Researcher: The target is an MmcQ/YjbR family DNA-binding protein from Chloroflexota.

Target sequence: MTNQHFPHKATLDRLLLQLPGVQGGQAFGYPAYKIDRKIFLFVDGTGIAIKLPAARVQDLIASDDPAMGPLEVETGVVWREWVSIDRADPEDYAQDMPLVAESIEFVLSRR

Starting nanobody, numbered sequentially along the chain: EVQLVESGGGVVQPGGSLRLSCVASRIFDNSRVHAWYRQTPGNQRDWLATIFSDGSTHYADSVKGRFTVSRDNAKNTVYLQMNSLRPEDTALYYCRDRRSLYWGQGTLVTVSS

Predicted structure:
């Protein structure tokens, strides 16, 4: 019926799909967003993960923002180029749009 | 180790209660975000509840008012208190650290009519 797997996705679609060149997709079994076929953000439940340079990720995790955290994949292995962000109100992801812009620039700069 | 092990599932009558537990092998810090999901055969995992790093909680409409998520960081444990259980709550229940891509084996809850 209406029991959605990803409760914040509709808001993220509105924020992200309006950006030039951004398309929806799938990554790791989750809804994701890509530009030039490169995944830069995916949605997991009420949270997101954004791909950024490792030094930037470390700065965000060390900040006072409790929404920011690392992304572990298994056995203590951290994906160093991904920051996890968790906000209870999906409209609050609008404040992360500067990071989305950084992420898009980062993934487009990679060969 | 970020892996979490779910337990506390079992068979219960409609209207009954169960408390599920989700235990980690290492002490939580205050930055962890945990969520509960459930899955029936042939379907995707449905999100149920999230407990955020500040302790605030968010619930799917289907369980709001009946289920309560809580966390005891000193015990490395996340709980799901399930009250007023219904046959449609029968599922395999999973706990996750939202900041990890790991999925455990889950714990089975059966609500028999």
């Amino acid at each position: 019926m209406t029991n959605q797997h990803f409760p914040h996705k509709a808001t993220l679609d509105r924020l992200l799909l309006q950006l030039p060149g951004v398309q929806g997709g799938q990554a790791f079994g989750y809804p994701a967003y890509k530009i030039d076929r490169k995944i830069f953000l995916f949605v997991d439940g009420t949270g997101i993960a954004i791909k950024l340079p490792a030094a930037r990720v470390q700065d965000l995790i060390a900040s006072d923002d409790p929404a920011m955290g690392p992304l572990e994949v298994e056995t203590g292995v951290v994906w160093r180029e991904w920051v996890s962000i968790d906000r209870a109100d999906p409209e609050d992801y609008a404040q992360d749009m500067p990071l989305v812009a950084e992420s898009i620039e980062f993934v487009l700069s990679r060969r | 180790e970020v892996q979490l092990v779910e337990s506390g599932g079992g068979v219960v009558q409609p209207g009954g209660s169960l408390r599920l537990s989700c235990v980690a092998s290492r002490i939580f810090d205050n930055s962890r975000v945990h969520a509960w999901y459930r899955q029936t055969p042939g379907n995707q995992r449905d999100w149920l509840a999230t407990i955020f790093s500040d302790g605030s909680t968010h619930y799917a409409d289907s369980v709001k008012g009946r289920f309560t998520v809580s966390r005891d960081n000193a015990k490395n444990t996340v709980y799901l208190q399930m009250n007023s259980l219904r046959p449609e709550d029968t599922a395999l229940y999973y706990c996750r650290d939202r900041r990890s891509l790991y999925w455990g084996q889950g714990t089975l809850v059966t609500v028999s009519s």

Modeller: All structures and binding outcomes here are computed predictions, not measurements.

Researcher: What does R99D+S100N+Y102F do in the binder's CDR3?

Modeller: Predicted affinity decreases sharply from the start. Binder R99 forms a salt bridge with target D86 and hydrogen bonds to the target backbone at P66, A67 and E72, while the other edited residues only graze the surface. Aspartate may be repelled there, but the candidate has no reliable pose to confirm that.

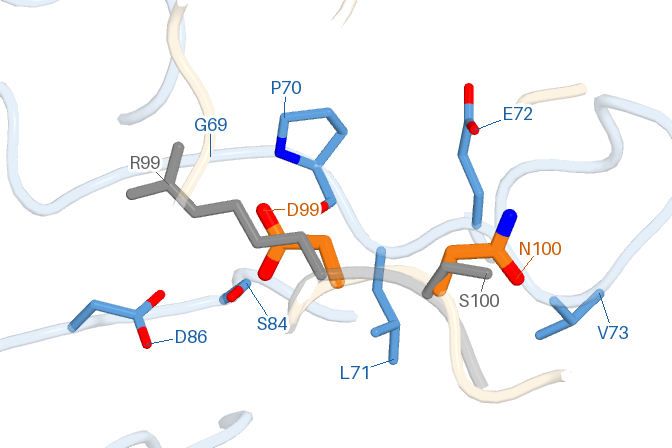
R99D+S100N overlaid on the earlier pose near target E72 and D86, with old side chains gray, new ones orange and target residues blue. Dashes in these pictures mark polar contacts in a single prediction; the text counts only contacts that most of the models share.

Researcher: And R32K+T50S+R99Y?

Modeller: It is far inferior to the start by the score, and cannot be placed confidently. Originally, binder R32 pairs with target E72 and binder T50 hydrogen bonds to target T46. Lysine and serine keep similar chemistry, so the charge lost at 99 is the likelier culprit.

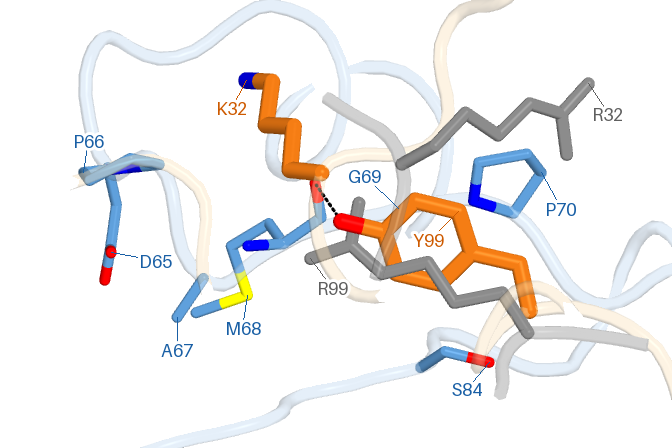
R99Y+R32K with target P66, A67 and S84.

Researcher: How does F52Y+R99H+L101I compare?

Modeller: It is expected to hurt badly, and no dependable pose emerges. In the incumbent, binder F52 lies against target D86, R87 and A88, and binder L101 against target Y30, F42, L71 and V73. Mostly neutral histidine probably replaces arginine poorly, though that edit is not isolated.

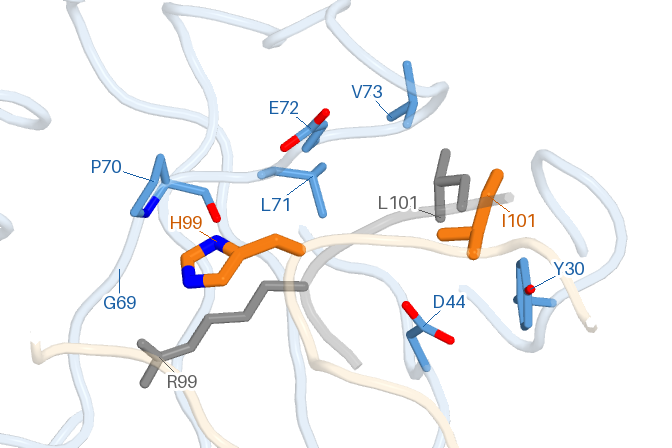
R99H+L101I with target Y30, L71 and E72.

Researcher: What about R32N+F52L+Y102L?

Modeller: This is computed to be strongly unfavorable. It removes the charge facing target E72 and the ring resting on target D86 through A88. With the placement uncertain, either could matter.

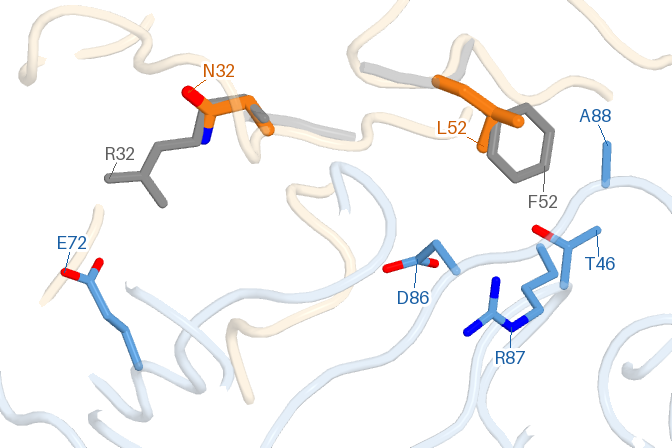
F52L+R32N overlaid on the earlier pose near target E72, D86 and A88.

Researcher: What happens with H58I in CDR2?

Modeller: Predicted affinity increases greatly. Histidine only brushes target H8 and A88, whereas isoleucine settles against target T46 and A88. A branched hydrophobic side chain plausibly suits their methyl groups. This candidate becomes the incumbent.

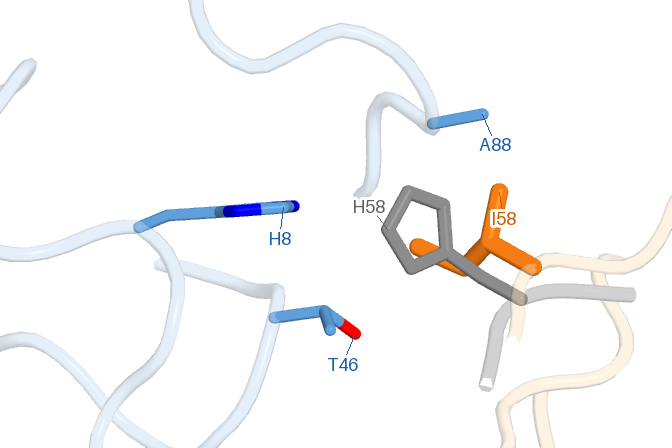
H58I with target H8, T46 and A88.

Researcher: From there, what about I58V+R98K+S100T?

Modeller: It is expected to hurt considerably. The shorter valine keeps target T46 but loses A88. Binder R98 bridges target D44 and D86, while lysine pairs only with D86. The pose also shifts, taking binder R99 off target S84, so the blame cannot be assigned to one edit.

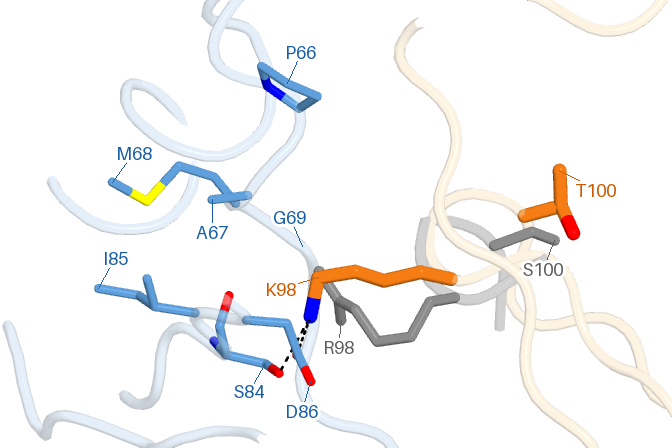
R98K+S100T near target S84 and D86, with the old binder overlaid on the new pose.

Researcher: And R96A+S100Y+L101M?

Modeller: By the score, it is far inferior. Alanine removes binder R96's salt bridge to target D44, and tyrosine finds no stable partner. In the shifted pose, methionine merely skims target E72. The lost charge pair is one plausible cause.

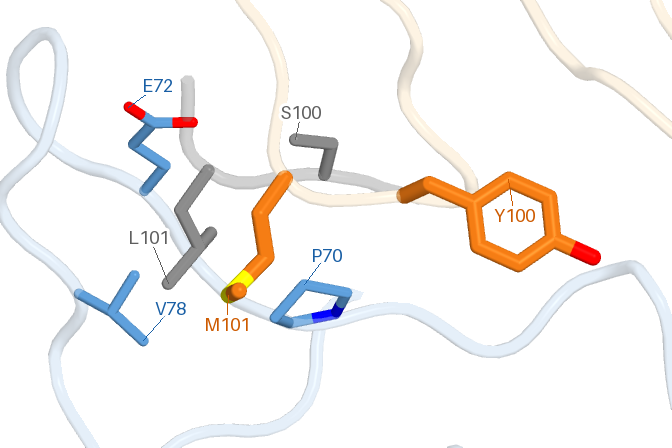
L101M+S100Y near target P70, E72 and V78, with the old binder overlaid on the new pose.

Researcher: How does V33P+R96V+S100Q fare?

Modeller: Predicted affinity decreases steeply, without a trustworthy pose. Binder position 96 again loses the charge that pairs with target D44. Proline might also distort CDR1, where binder V33 rests on target D86.

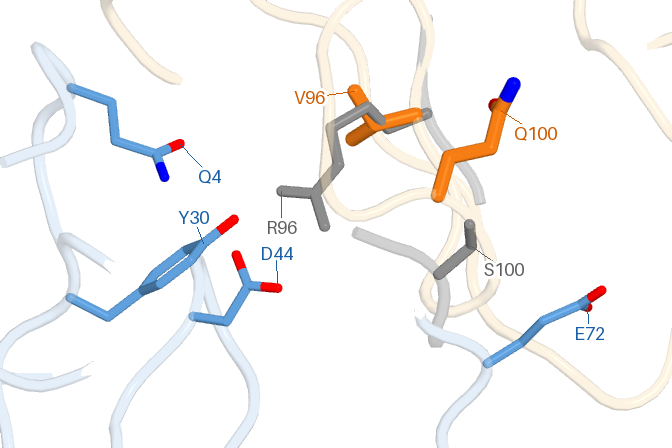
S100Q+R96V overlaid on the earlier pose near target D44 and E72.

Researcher: What of T50V+I58Y+L101M?

Modeller: The combination is computed to be very unfavorable. Valine lacks the hydroxyl that bonds to target T46, and tyrosine loses isoleucine's packing on that same residue. Methionine reaches further, to target F28, F42 and W79, but this apparently cannot offset the losses around target T46.

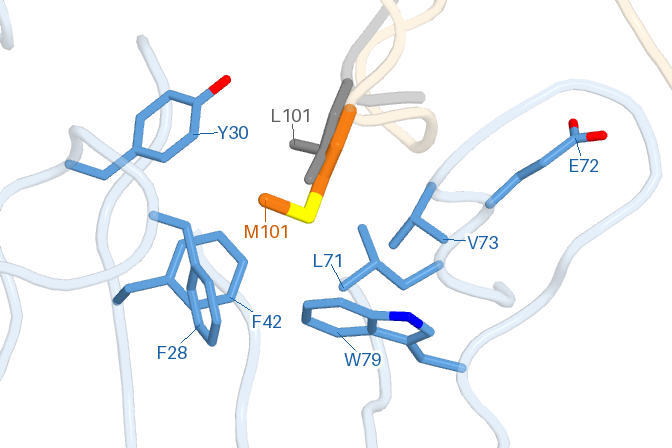
L101M with target F28, Y30, F42 and W79.

Researcher: And F52K+R98Y+R99E?

Modeller: These edits are expected to hurt severely, and the binder's placement is unresolved. Its arginines at 98 and 99 pair with target D86, beside its F52 ring. Removing them and bringing glutamate toward an acidic surface probably spoils the charge match.

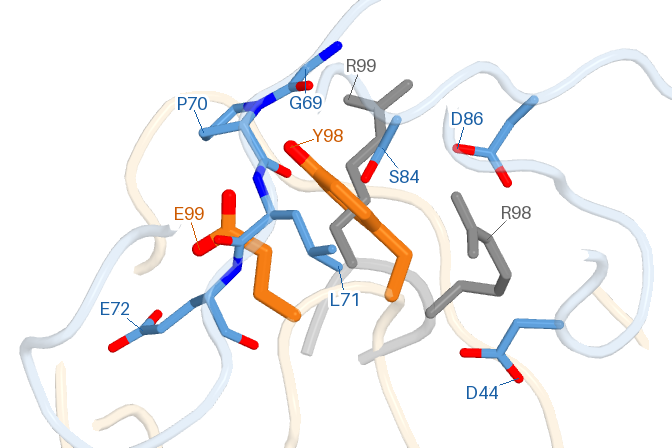
R98Y+R99E overlaid on the earlier pose near target D44, E72 and D86.

Researcher: What does S31T+S100T+L101G do?

Modeller: It is superior by the score and becomes the incumbent. Binder T31 meets target P66, where serine had no lasting contact, and binder T100 grazes target P70. Glycine gives up leucine's packing on target Y30, L71 and V73. The pose shifts: binder Y37 gains a hydrogen bond to target D44 as binder R98 loses its bridge there, and binder Q44 meets target G29. The benefit may come from this repositioning.

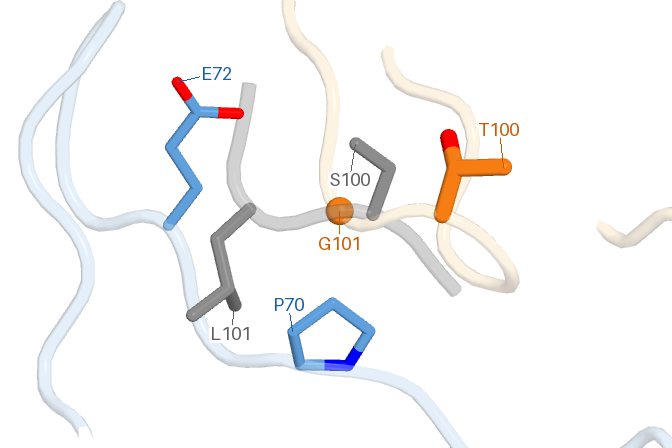
L101G+S100T near target P70 and E72, with the old binder overlaid on the new pose.

Researcher: How about F52Y+D54S+S56K in CDR2?

Modeller: Predicted affinity increases, and these edits are carried forward. Tyrosine keeps the ring against target D86, R87 and A88 and adds hydrogen bonds to target T46 and D86. Lysine bonds to the backbone of target A88, which serine hardly reached. Binder position 54 stays out of steady contact, while binder W103 gains a backbone hydrogen bond to target E72. The new polar contacts may share the credit.

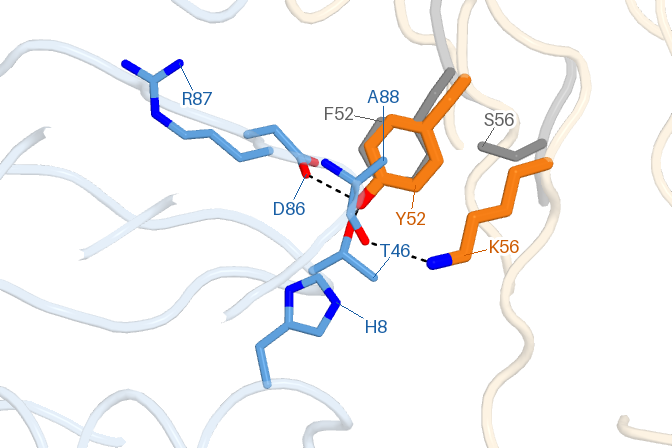
F52Y+S56K with target T46, D86 and A88.

Researcher: And T50D+Y52R+G101T?

Modeller: That candidate is far inferior by the score, with no credible pose. Binder T50 and Y52 both hydrogen bond to target T46, and charged replacements may fit poorly in that closely packed spot.

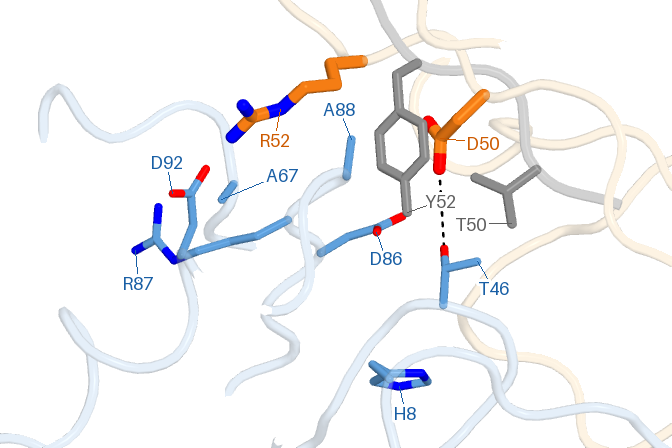
Y52R+T50D with target T46, D86 and R87.

Researcher: What follows from Y52F+R98K+G101D?

Modeller: A large decrease in predicted affinity. Phenylalanine loses tyrosine's hydrogen bonds. Binder R98, which in this incumbent again bridges target D44 and D86, becomes a lysine reaching only D86. Aspartate puts a negative charge beside target E72, likely adding repulsion.

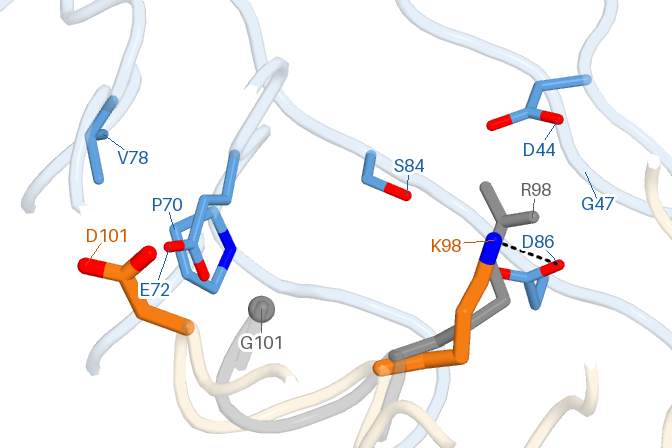
R98K+G101D with target D44, E72 and D86.

Researcher: What about R98L alone?

Modeller: It is computed to be highly unfavorable, leaving no convincing pose. Leucine cannot reproduce arginine's salt bridges to target D44 and D86 or its hydrogen bond to target S84. This isolated edit suggests the site needs a positive charge.

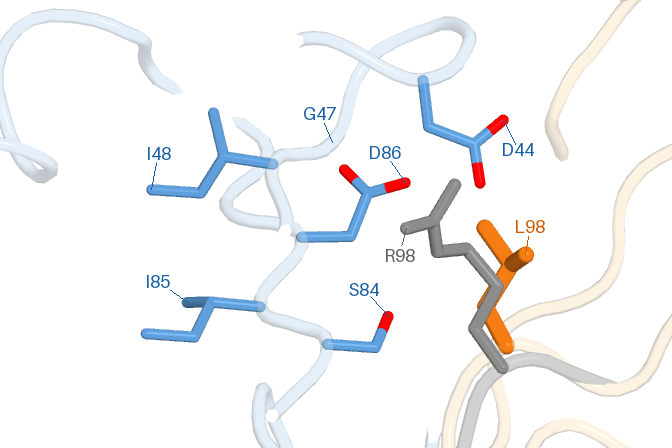
R98L overlaid on the earlier pose near target D44, S84 and D86.

Researcher: And F28L+R32S+R98K?

Modeller: Predicted affinity is essentially unchanged, so the incumbent stays. Binder positions 28 and 32 have no persistent target contact before or after. Lysine keeps the bridge to target D86 but loses target D44, against which binder Y37 now packs. Lysine thus seems tolerable here, and the earlier losses with R98K may reflect its companion edits or a different pose.

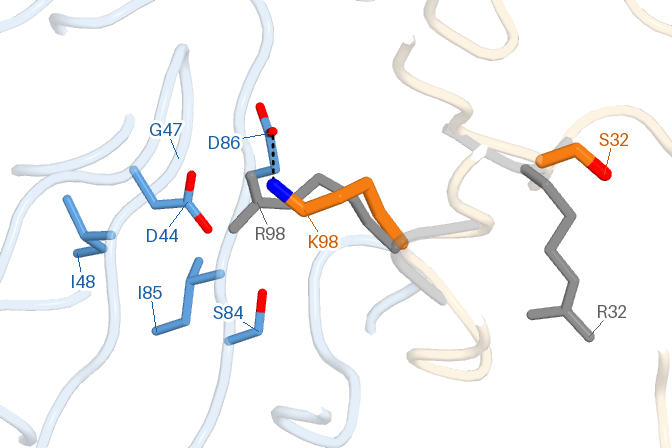
R98K+R32S with target D44, S84 and D86.

Researcher: How does T50I+G101M+Y102Q fare?

Modeller: It is expected to hurt greatly. Isoleucine cannot make binder T50's hydrogen bond to target T46, and methionine adds bulk near target P70 and E72. Binder Y102 only skims the target. Without a reliable pose, the cause remains uncertain.

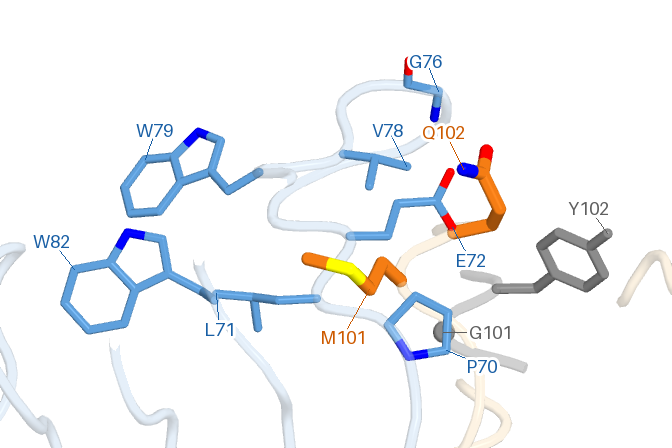
G101M+Y102Q overlaid on the earlier pose near target P70, E72 and W79.

Researcher: Which design is best overall?

Modeller: The incumbent, carrying S31T+F52Y+D54S+S56K+H58I+S100T+L101G. It is far superior to the start by the score, with a confidently predicted interface.

Its sequence is: EVQLVESGGGVVQPGGSLRLSCVASRIFDNTRVHAWYRQTPGNQRDWLATIYSSGKTIYADSVKGRFTVSRDNAKNTVYLQMNSLRPEDTALYYCRDRRTGYWGQGTLVTVSS

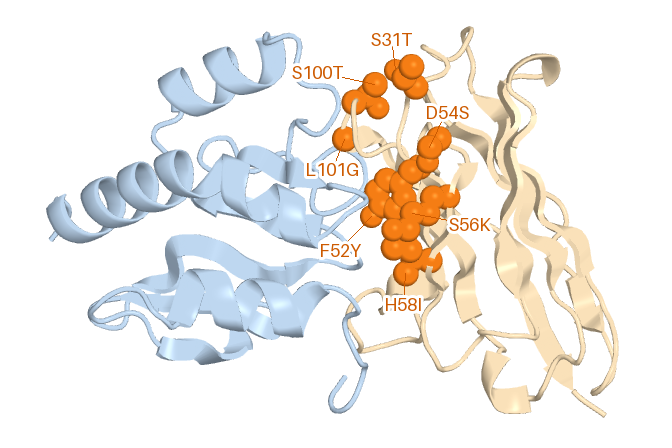
The final complex, with the target pale blue, the binder pale orange and side chains changed from the start as orange spheres.

Researcher: What does this target want from a binder?

Modeller: The predictions favor positive charge facing target D44 and D86, supplied by binder R96 and R98, with lysine tolerated at 98 in one setting. They also favor keeping binder R99, which ends up bonding to the target backbone at D65 and M68, although it is never edited alone.

Around target T46, D86 and A88, they favor a small hydroxyl side chain at binder 50, a hydrogen-bonding ring at 52 and a long donor such as lysine at 56. Isoleucine at binder 58 is the clearest single gain. The binder's framework contributes too, notably Y37, W47 and W103.

Large hydrophobic residues at binder 101 appear dispensable, so more contact is not automatically better. The predictions argue against neutralizing the CDR3 arginines, placing acids near target E72 or D86, and giving up the contacts with target T46.